Interviewer: We start with a nanobody against a putative quinol monooxygenase from Sphingomonas.

The target sequence is: MIVITGSVTARAGSIEALRAEGLAHSMRSRAEDGCLSHRCYVDAEAPARLFFYEEWRDMAAVEAHFAHPDTPKVMAAIRNYAVASDGPTLLDATPVIR

The starting nanobody, numbered sequentially rather than by an antibody scheme, is: QVQLQESGGGLVQAGGSLRLSCAASGSNGRFIWTGWYRQAPGKLRELVAAINNGGIKIYADSVKGRFTISRDNAKNTVYLQMNSLKAEDTAVYYCNALRIPESRLKDYWGQGTQVTVSS

How does it sit?

Designer: All structures and binding effects here are computed, and none has been tested experimentally. The binder's CDR1 and CDR2 loops meet the target's stretch from F66 to P72, while its framework reaches target P72, A76, R79 and N80. CDR3 forms backbone hydrogen bonds with target P88 and L90.

Interviewer: The first round is R104S, in CDR3, where the arginine only grazes target D86 through T89. Does the binder attach better?

Designer: No, it is predicted to attach about as before. Serine brushes target P88 and L90, and binder W33 gains a hydrogen bond to target A67's backbone. The arginine apparently contributes little here, and the starting design remains the running best.

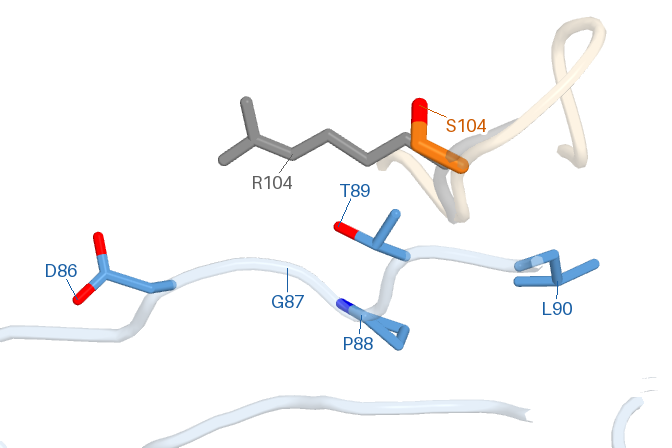
R104S beside target D86 through L90, with the old side chain gray, the new one orange and target residues blue. Here and below, any dashes link polar atoms that lie close in one sampled model; the discussion ignores those that don't recur across predictions.

Interviewer: In CDR1, W33 hydrogen-bonds to target F66's backbone and lies against A67, H68, P69, T71 and P72. How does W33F compare with the running best?

Designer: It is predicted to bind comparably and is not kept. Phenylalanine loses the hydrogen bond and the P69 contact, while binder L44 reaches target Y81. An aromatic ring seems to preserve enough packing.

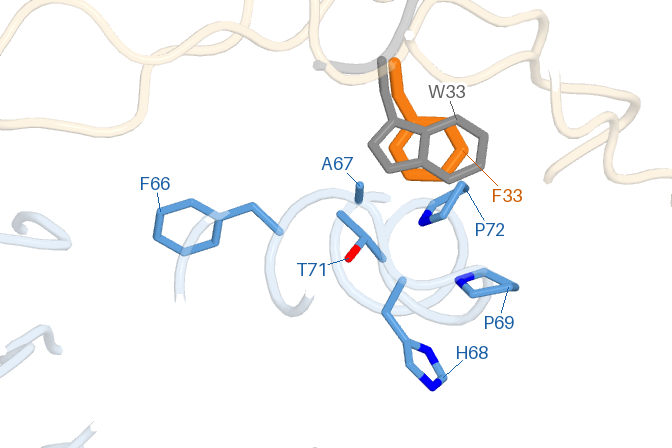
W33F with target F66 through P69, T71 and P72.

Interviewer: N52, in CDR2, hydrogen-bonds to target A67's backbone. Does N52Y make the binder less effective?

Designer: Yes, far less, by prediction. No reliable binding arrangement emerges. A bulky ring probably cannot replace a small amide so close to the target's backbone.

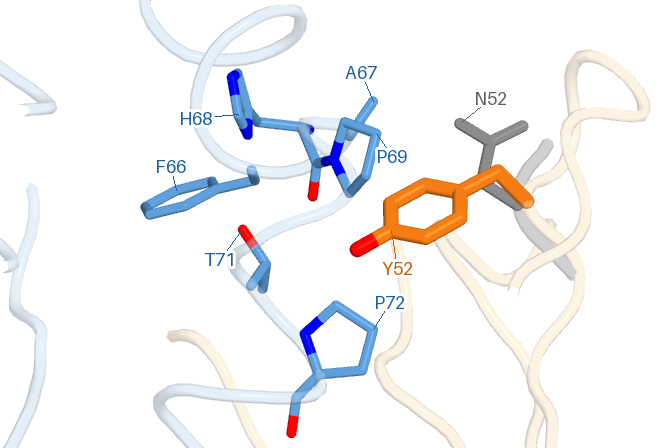
N52Y laid onto the earlier pose, near target F66, A67 and H68.

Interviewer: S103, in CDR3, pairs backbone to backbone with target L90. Does S103T help or hurt?

Designer: Neither, in the model, so serine stays. The bond survives, as suits an interaction made by the main chain, though binder I58 loses touch with target P69.

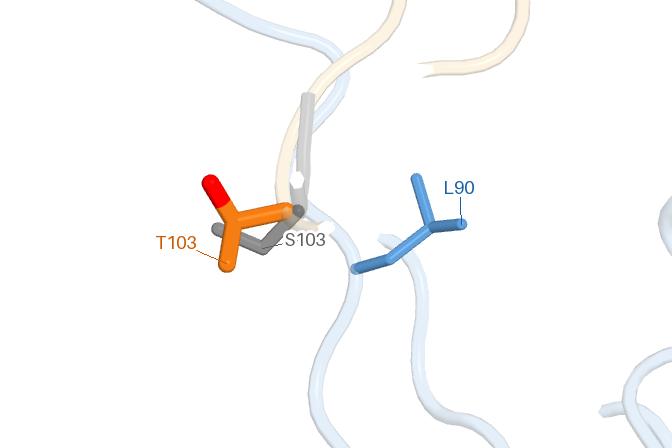
S103T beside target L90.

Interviewer: L98, in CDR3, lightly touches target T71 and M75. Does the binder attach better with L98G?

Designer: No, it is predicted to attach far less well. Glycine makes no lasting contact, and binder L105 loses its backbone bond to target P88. Leucine may support the loop's shape despite touching so little.

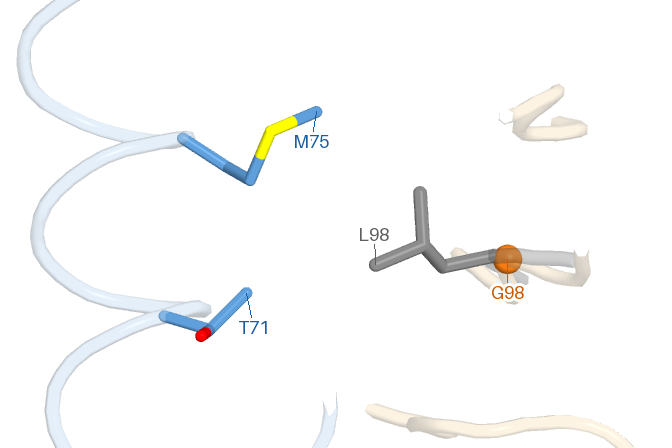
L98G with target T71 and M75.

Interviewer: And L98P, replacing that same lightly touching leucine? How does it compare?

Designer: Its predicted binding is far worse. Proline also makes no lasting contact. Binder Y37 and D107 gain polar contacts with target R79, but binder R45 leaves that residue and L105 comes off target F66. Proline's constrained backbone may distort CDR3.

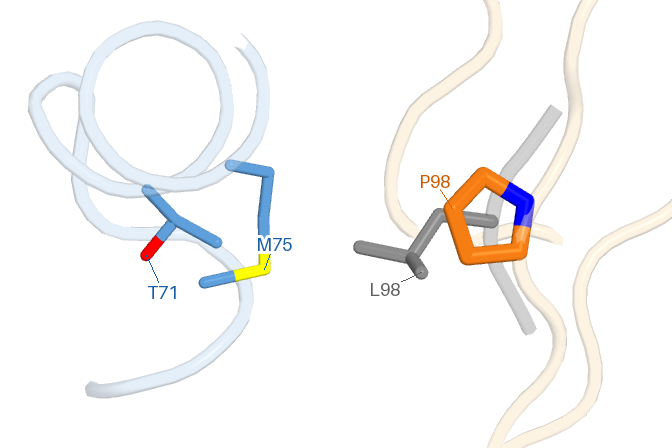
L98P with target T71 and M75.

Interviewer: D107, in CDR3, just brushes target M75. Does D107E make the binder less effective?

Designer: No, the prediction has it equally effective, and it is not kept. The longer glutamate forms a salt bridge with target R79, but exposed charge pairs often gain little over contact with water.

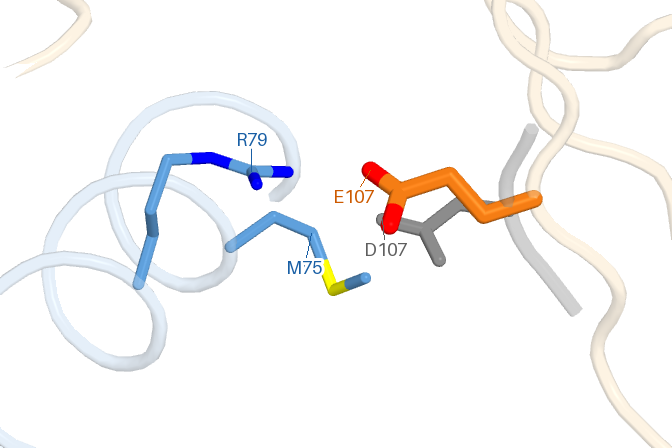
D107E with target M75 and R79.

Interviewer: Does L98F, at the leucine grazing target T71 and M75, help or hurt?

Designer: It helps, the model says, and becomes the running best. Phenylalanine packs against both residues, and binder L47 gains contact with target K73. The larger hydrophobic side chain likely fills space that leucine leaves open and that glycine and proline cannot reach.

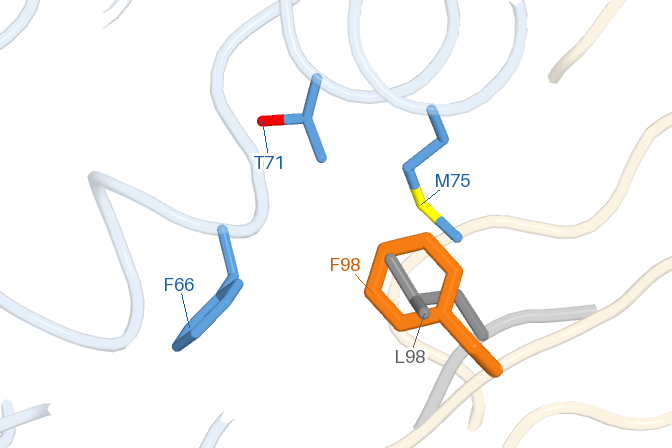
L98F with target F66, T71 and M75.

Interviewer: In this new running best, D107 has a salt bridge with target R79. Does the binder attach better with D107T?

Designer: Yes, it is predicted to attach better, and the substitution is carried forward. Threonine gives up the bridge and only skims target M75. Meanwhile binder L105 packs against M75, and W33 gains a hydrogen bond to target H68's backbone. An uncharged residue may suit this spot beside methionine, and the bridge again looks dispensable.

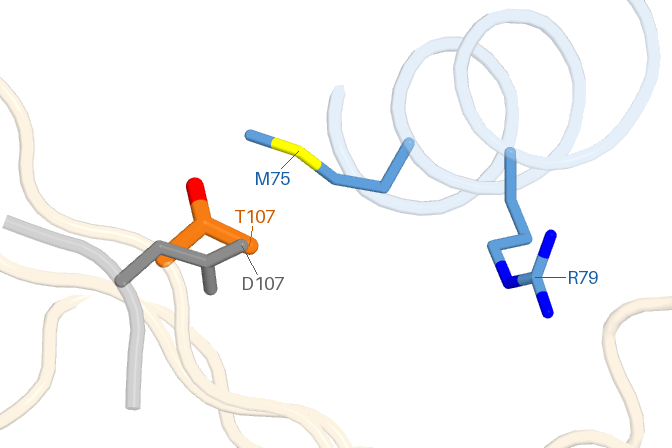
D107T with target M75 and R79.

Interviewer: I32, in CDR1, rests on target F66 and A67. How does I32Y compare?

Designer: Its predicted binding is comparable, so isoleucine stays. Tyrosine keeps F66 and both packs against and hydrogen-bonds to target E63. It loses A67, though, and binder L105 loses target M75, so the changes may cancel.

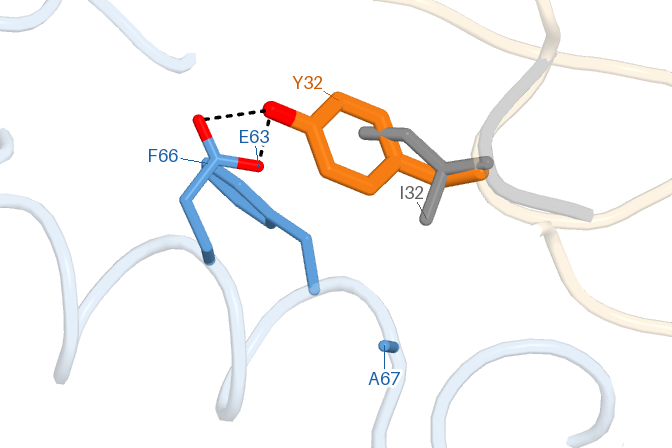
I32Y with target E63, F66 and A67.

Interviewer: W33 now hydrogen-bonds to the backbone of target F66, A67 and H68, besides its packing. Does W33F make this version less effective?

Designer: Yes, it is predicted to be less effective. Phenylalanine keeps most of the packing but loses those bonds and target P69, while binder I58 loses target P72. The same substitution was neutral earlier, perhaps because tryptophan then had less hydrogen bonding to give up.

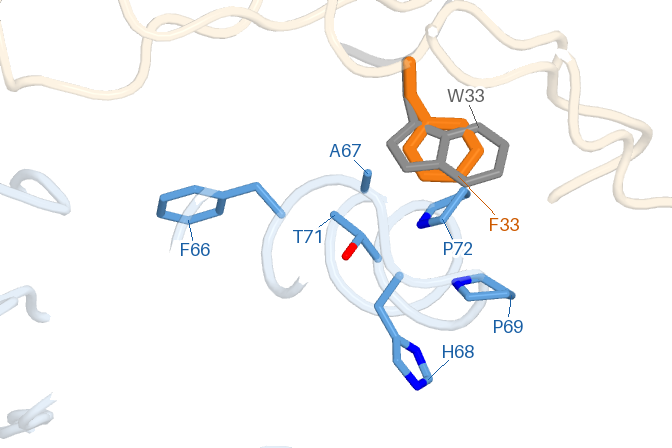
W33F with target F66 through P69, T71 and P72.

Interviewer: Does W33V, replacing that same bonded, well-packed tryptophan, help or hurt?

Designer: It hurts badly in the prediction. The binder shifts, leaving valine against target E63 and A67, and binder Y37 loses its hold on target P72 and A76. New contacts, including binder N52 with target E63, do not compensate. The large ring probably sets the binder's position.

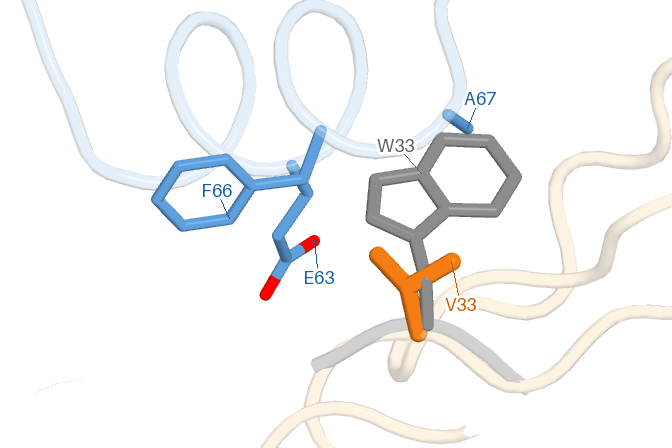
W33V near target E63, F66 and A67, with the old binder laid onto the new pose.

Interviewer: A50, in CDR2, sits against target P72. Does the binder attach better with A50I?

Designer: No, far less well, according to the model. Isoleucine still touches P72, but binder W33 loses its bonds to target A67 and H68 and its packing on T71. The extra bulk likely crowds the tryptophan.

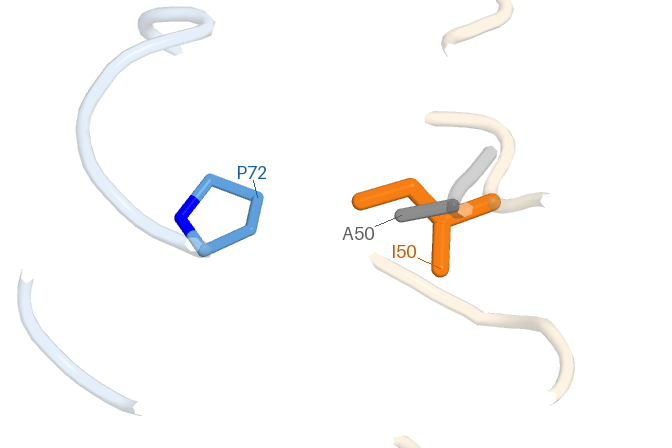
A50I beside target P72.

Interviewer: L105, in CDR3, contacts target F66, M75 and P88, and bonds to P88's backbone. How does L105P compare?

Designer: It is predicted to bind worse. Proline touches target P88 and L90 but loses F66, M75 and the backbone bond, for which it has no amide hydrogen to offer. Other contacts rearrange, with binder W33 losing its bonds to target A67 and H68. Both leucine's packing and its backbone probably matter.

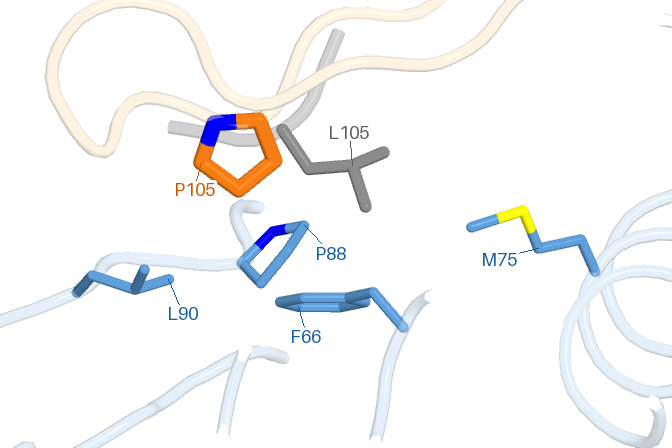
L105P with target F66, M75, P88 and L90.

Interviewer: Does W33D, at the tryptophan lying along target F66 to P72, make the binder less effective?

Designer: Yes, far less in the prediction, which finds no dependable pose. Aspartate removes the ring and presumably puts negative charge near backbone carbonyls, which need a hydrogen-bond donor.

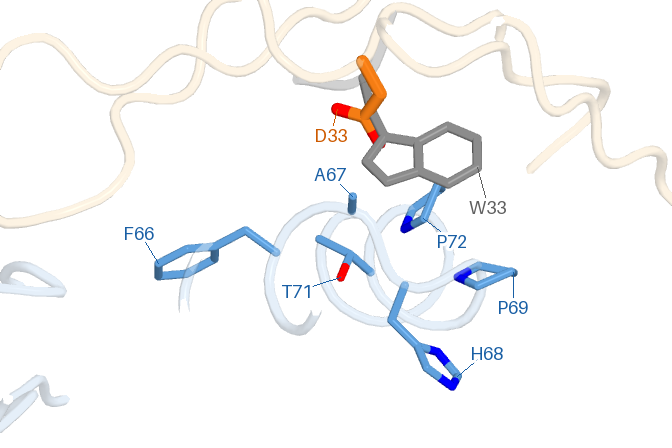
W33D laid onto the earlier pose, near target F66 through P69, T71 and P72.

Interviewer: Does N52M, at the asparagine bonded to target A67's backbone, help or hurt?

Designer: It is expected to hurt greatly, and the model cannot place the binder with confidence. Methionine is flexible, but it is longer and cannot reproduce the amide's hydrogen bond. Together with tyrosine, it suggests this position needs something compact and polar.

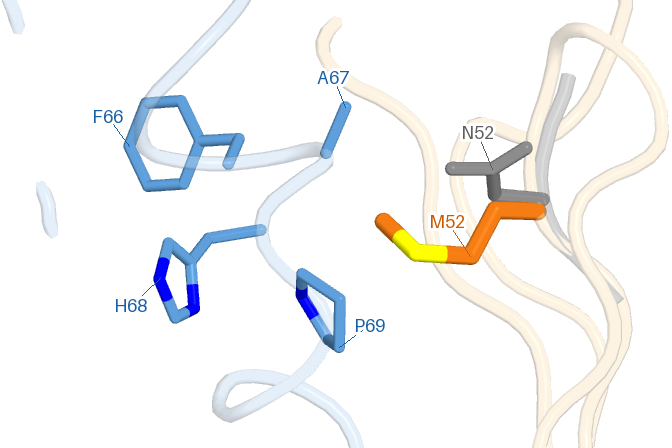
N52M laid onto the earlier pose, near target F66 through P69.

Interviewer: P101, in CDR3, has no lasting contact with the target. Does the binder attach better with P101R?

Designer: Yes, it is predicted to attach better and becomes the running best. The arginine makes no lasting contact either. Binder R104 gains a hydrogen bond to target T89, while W33 loses target T71 and L105 loses target M75. Removing proline may let the loop settle differently, but the contacts do not clearly explain the gain.

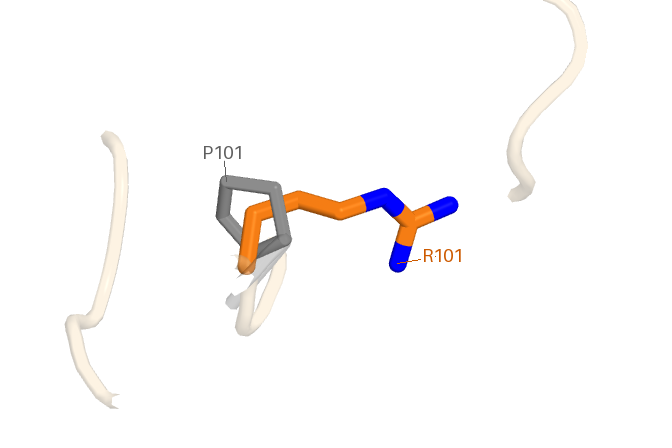
P101R, with no target residue close enough to be drawn.

Interviewer: How does I32R compare, replacing the isoleucine on target F66 and A67?

Designer: Its predicted binding is worse. Arginine trades that packing for a salt bridge with target E63. Neighboring binder W33 regains target T71 but loses its bonds to A67 and H68. The charge pair seems a poor exchange for hydrophobic contact.

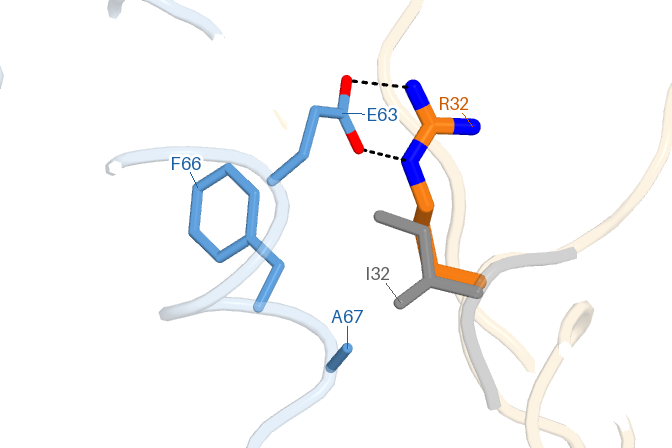
I32R with target E63, F66 and A67.

Interviewer: Does I32D, at that same contact with target F66 and A67, make the binder less effective?

Designer: Yes, it is computed to be less effective. Aspartate holds no lasting contact, and binder W33 loses its bond to target H68. Both charged replacements abandon target F66 while the tolerated tyrosine keeps it, which suggests that covering this ring is what counts.

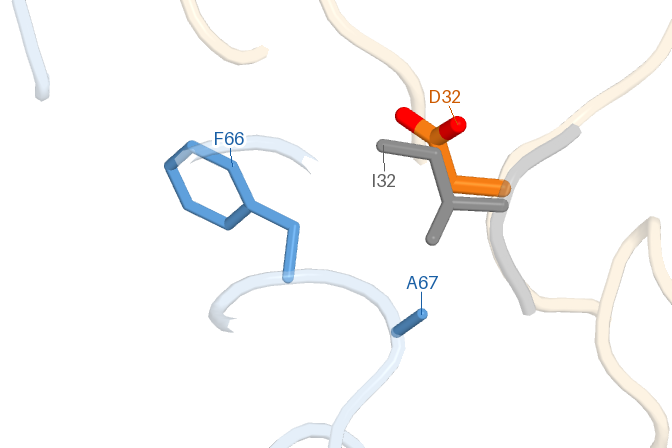
I32D with target F66 and A67.

Interviewer: Which design is best overall?

Designer: The one carrying L98F, D107T and P101R, which is predicted to bind far better than the start, with a confidently modeled interface.

Its sequence is: QVQLQESGGGLVQAGGSLRLSCAASGSNGRFIWTGWYRQAPGKLRELVAAINNGGIKIYADSVKGRFTISRDNAKNTVYLQMNSLKAEDTAVYYCNAFRIRESRLKTYWGQGTQVTVSS

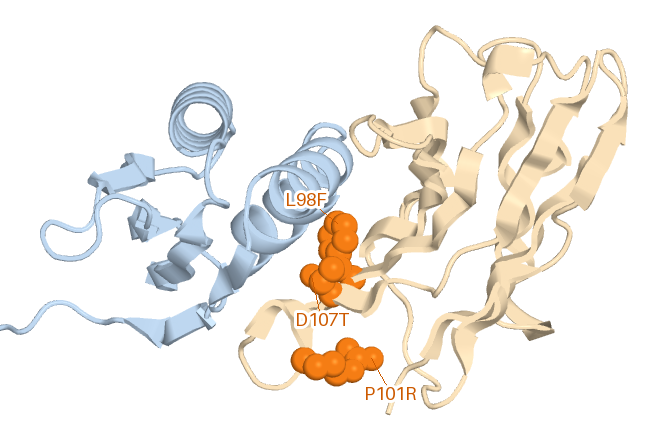
The whole final complex, with the target pale blue, the binder pale orange and side chains that differ from the start as orange spheres.

Interviewer: What does this target want from a binder?

Designer: The predictions favor hydrophobic packing supported by hydrogen bonds to the target's backbone. Along target F66 to P72, they favor tryptophan at binder position 33, asparagine at 52, a small residue at 50 and a side chain at 32 that covers F66. In CDR3, they favor phenylalanine at 98 against target T71 and M75, leucine at 105, and intact backbone pairing with target P88 and L90. Threonine at 107 and arginine at 101 are also favored, for less certain reasons.

They disfavor bulk at binder positions 50 and 52, charge at 32, small side chains at 33, glycine at 98, and proline at 98 or 105. Adding a salt bridge to target E63 or R79 brings no predicted gain in the variants tried.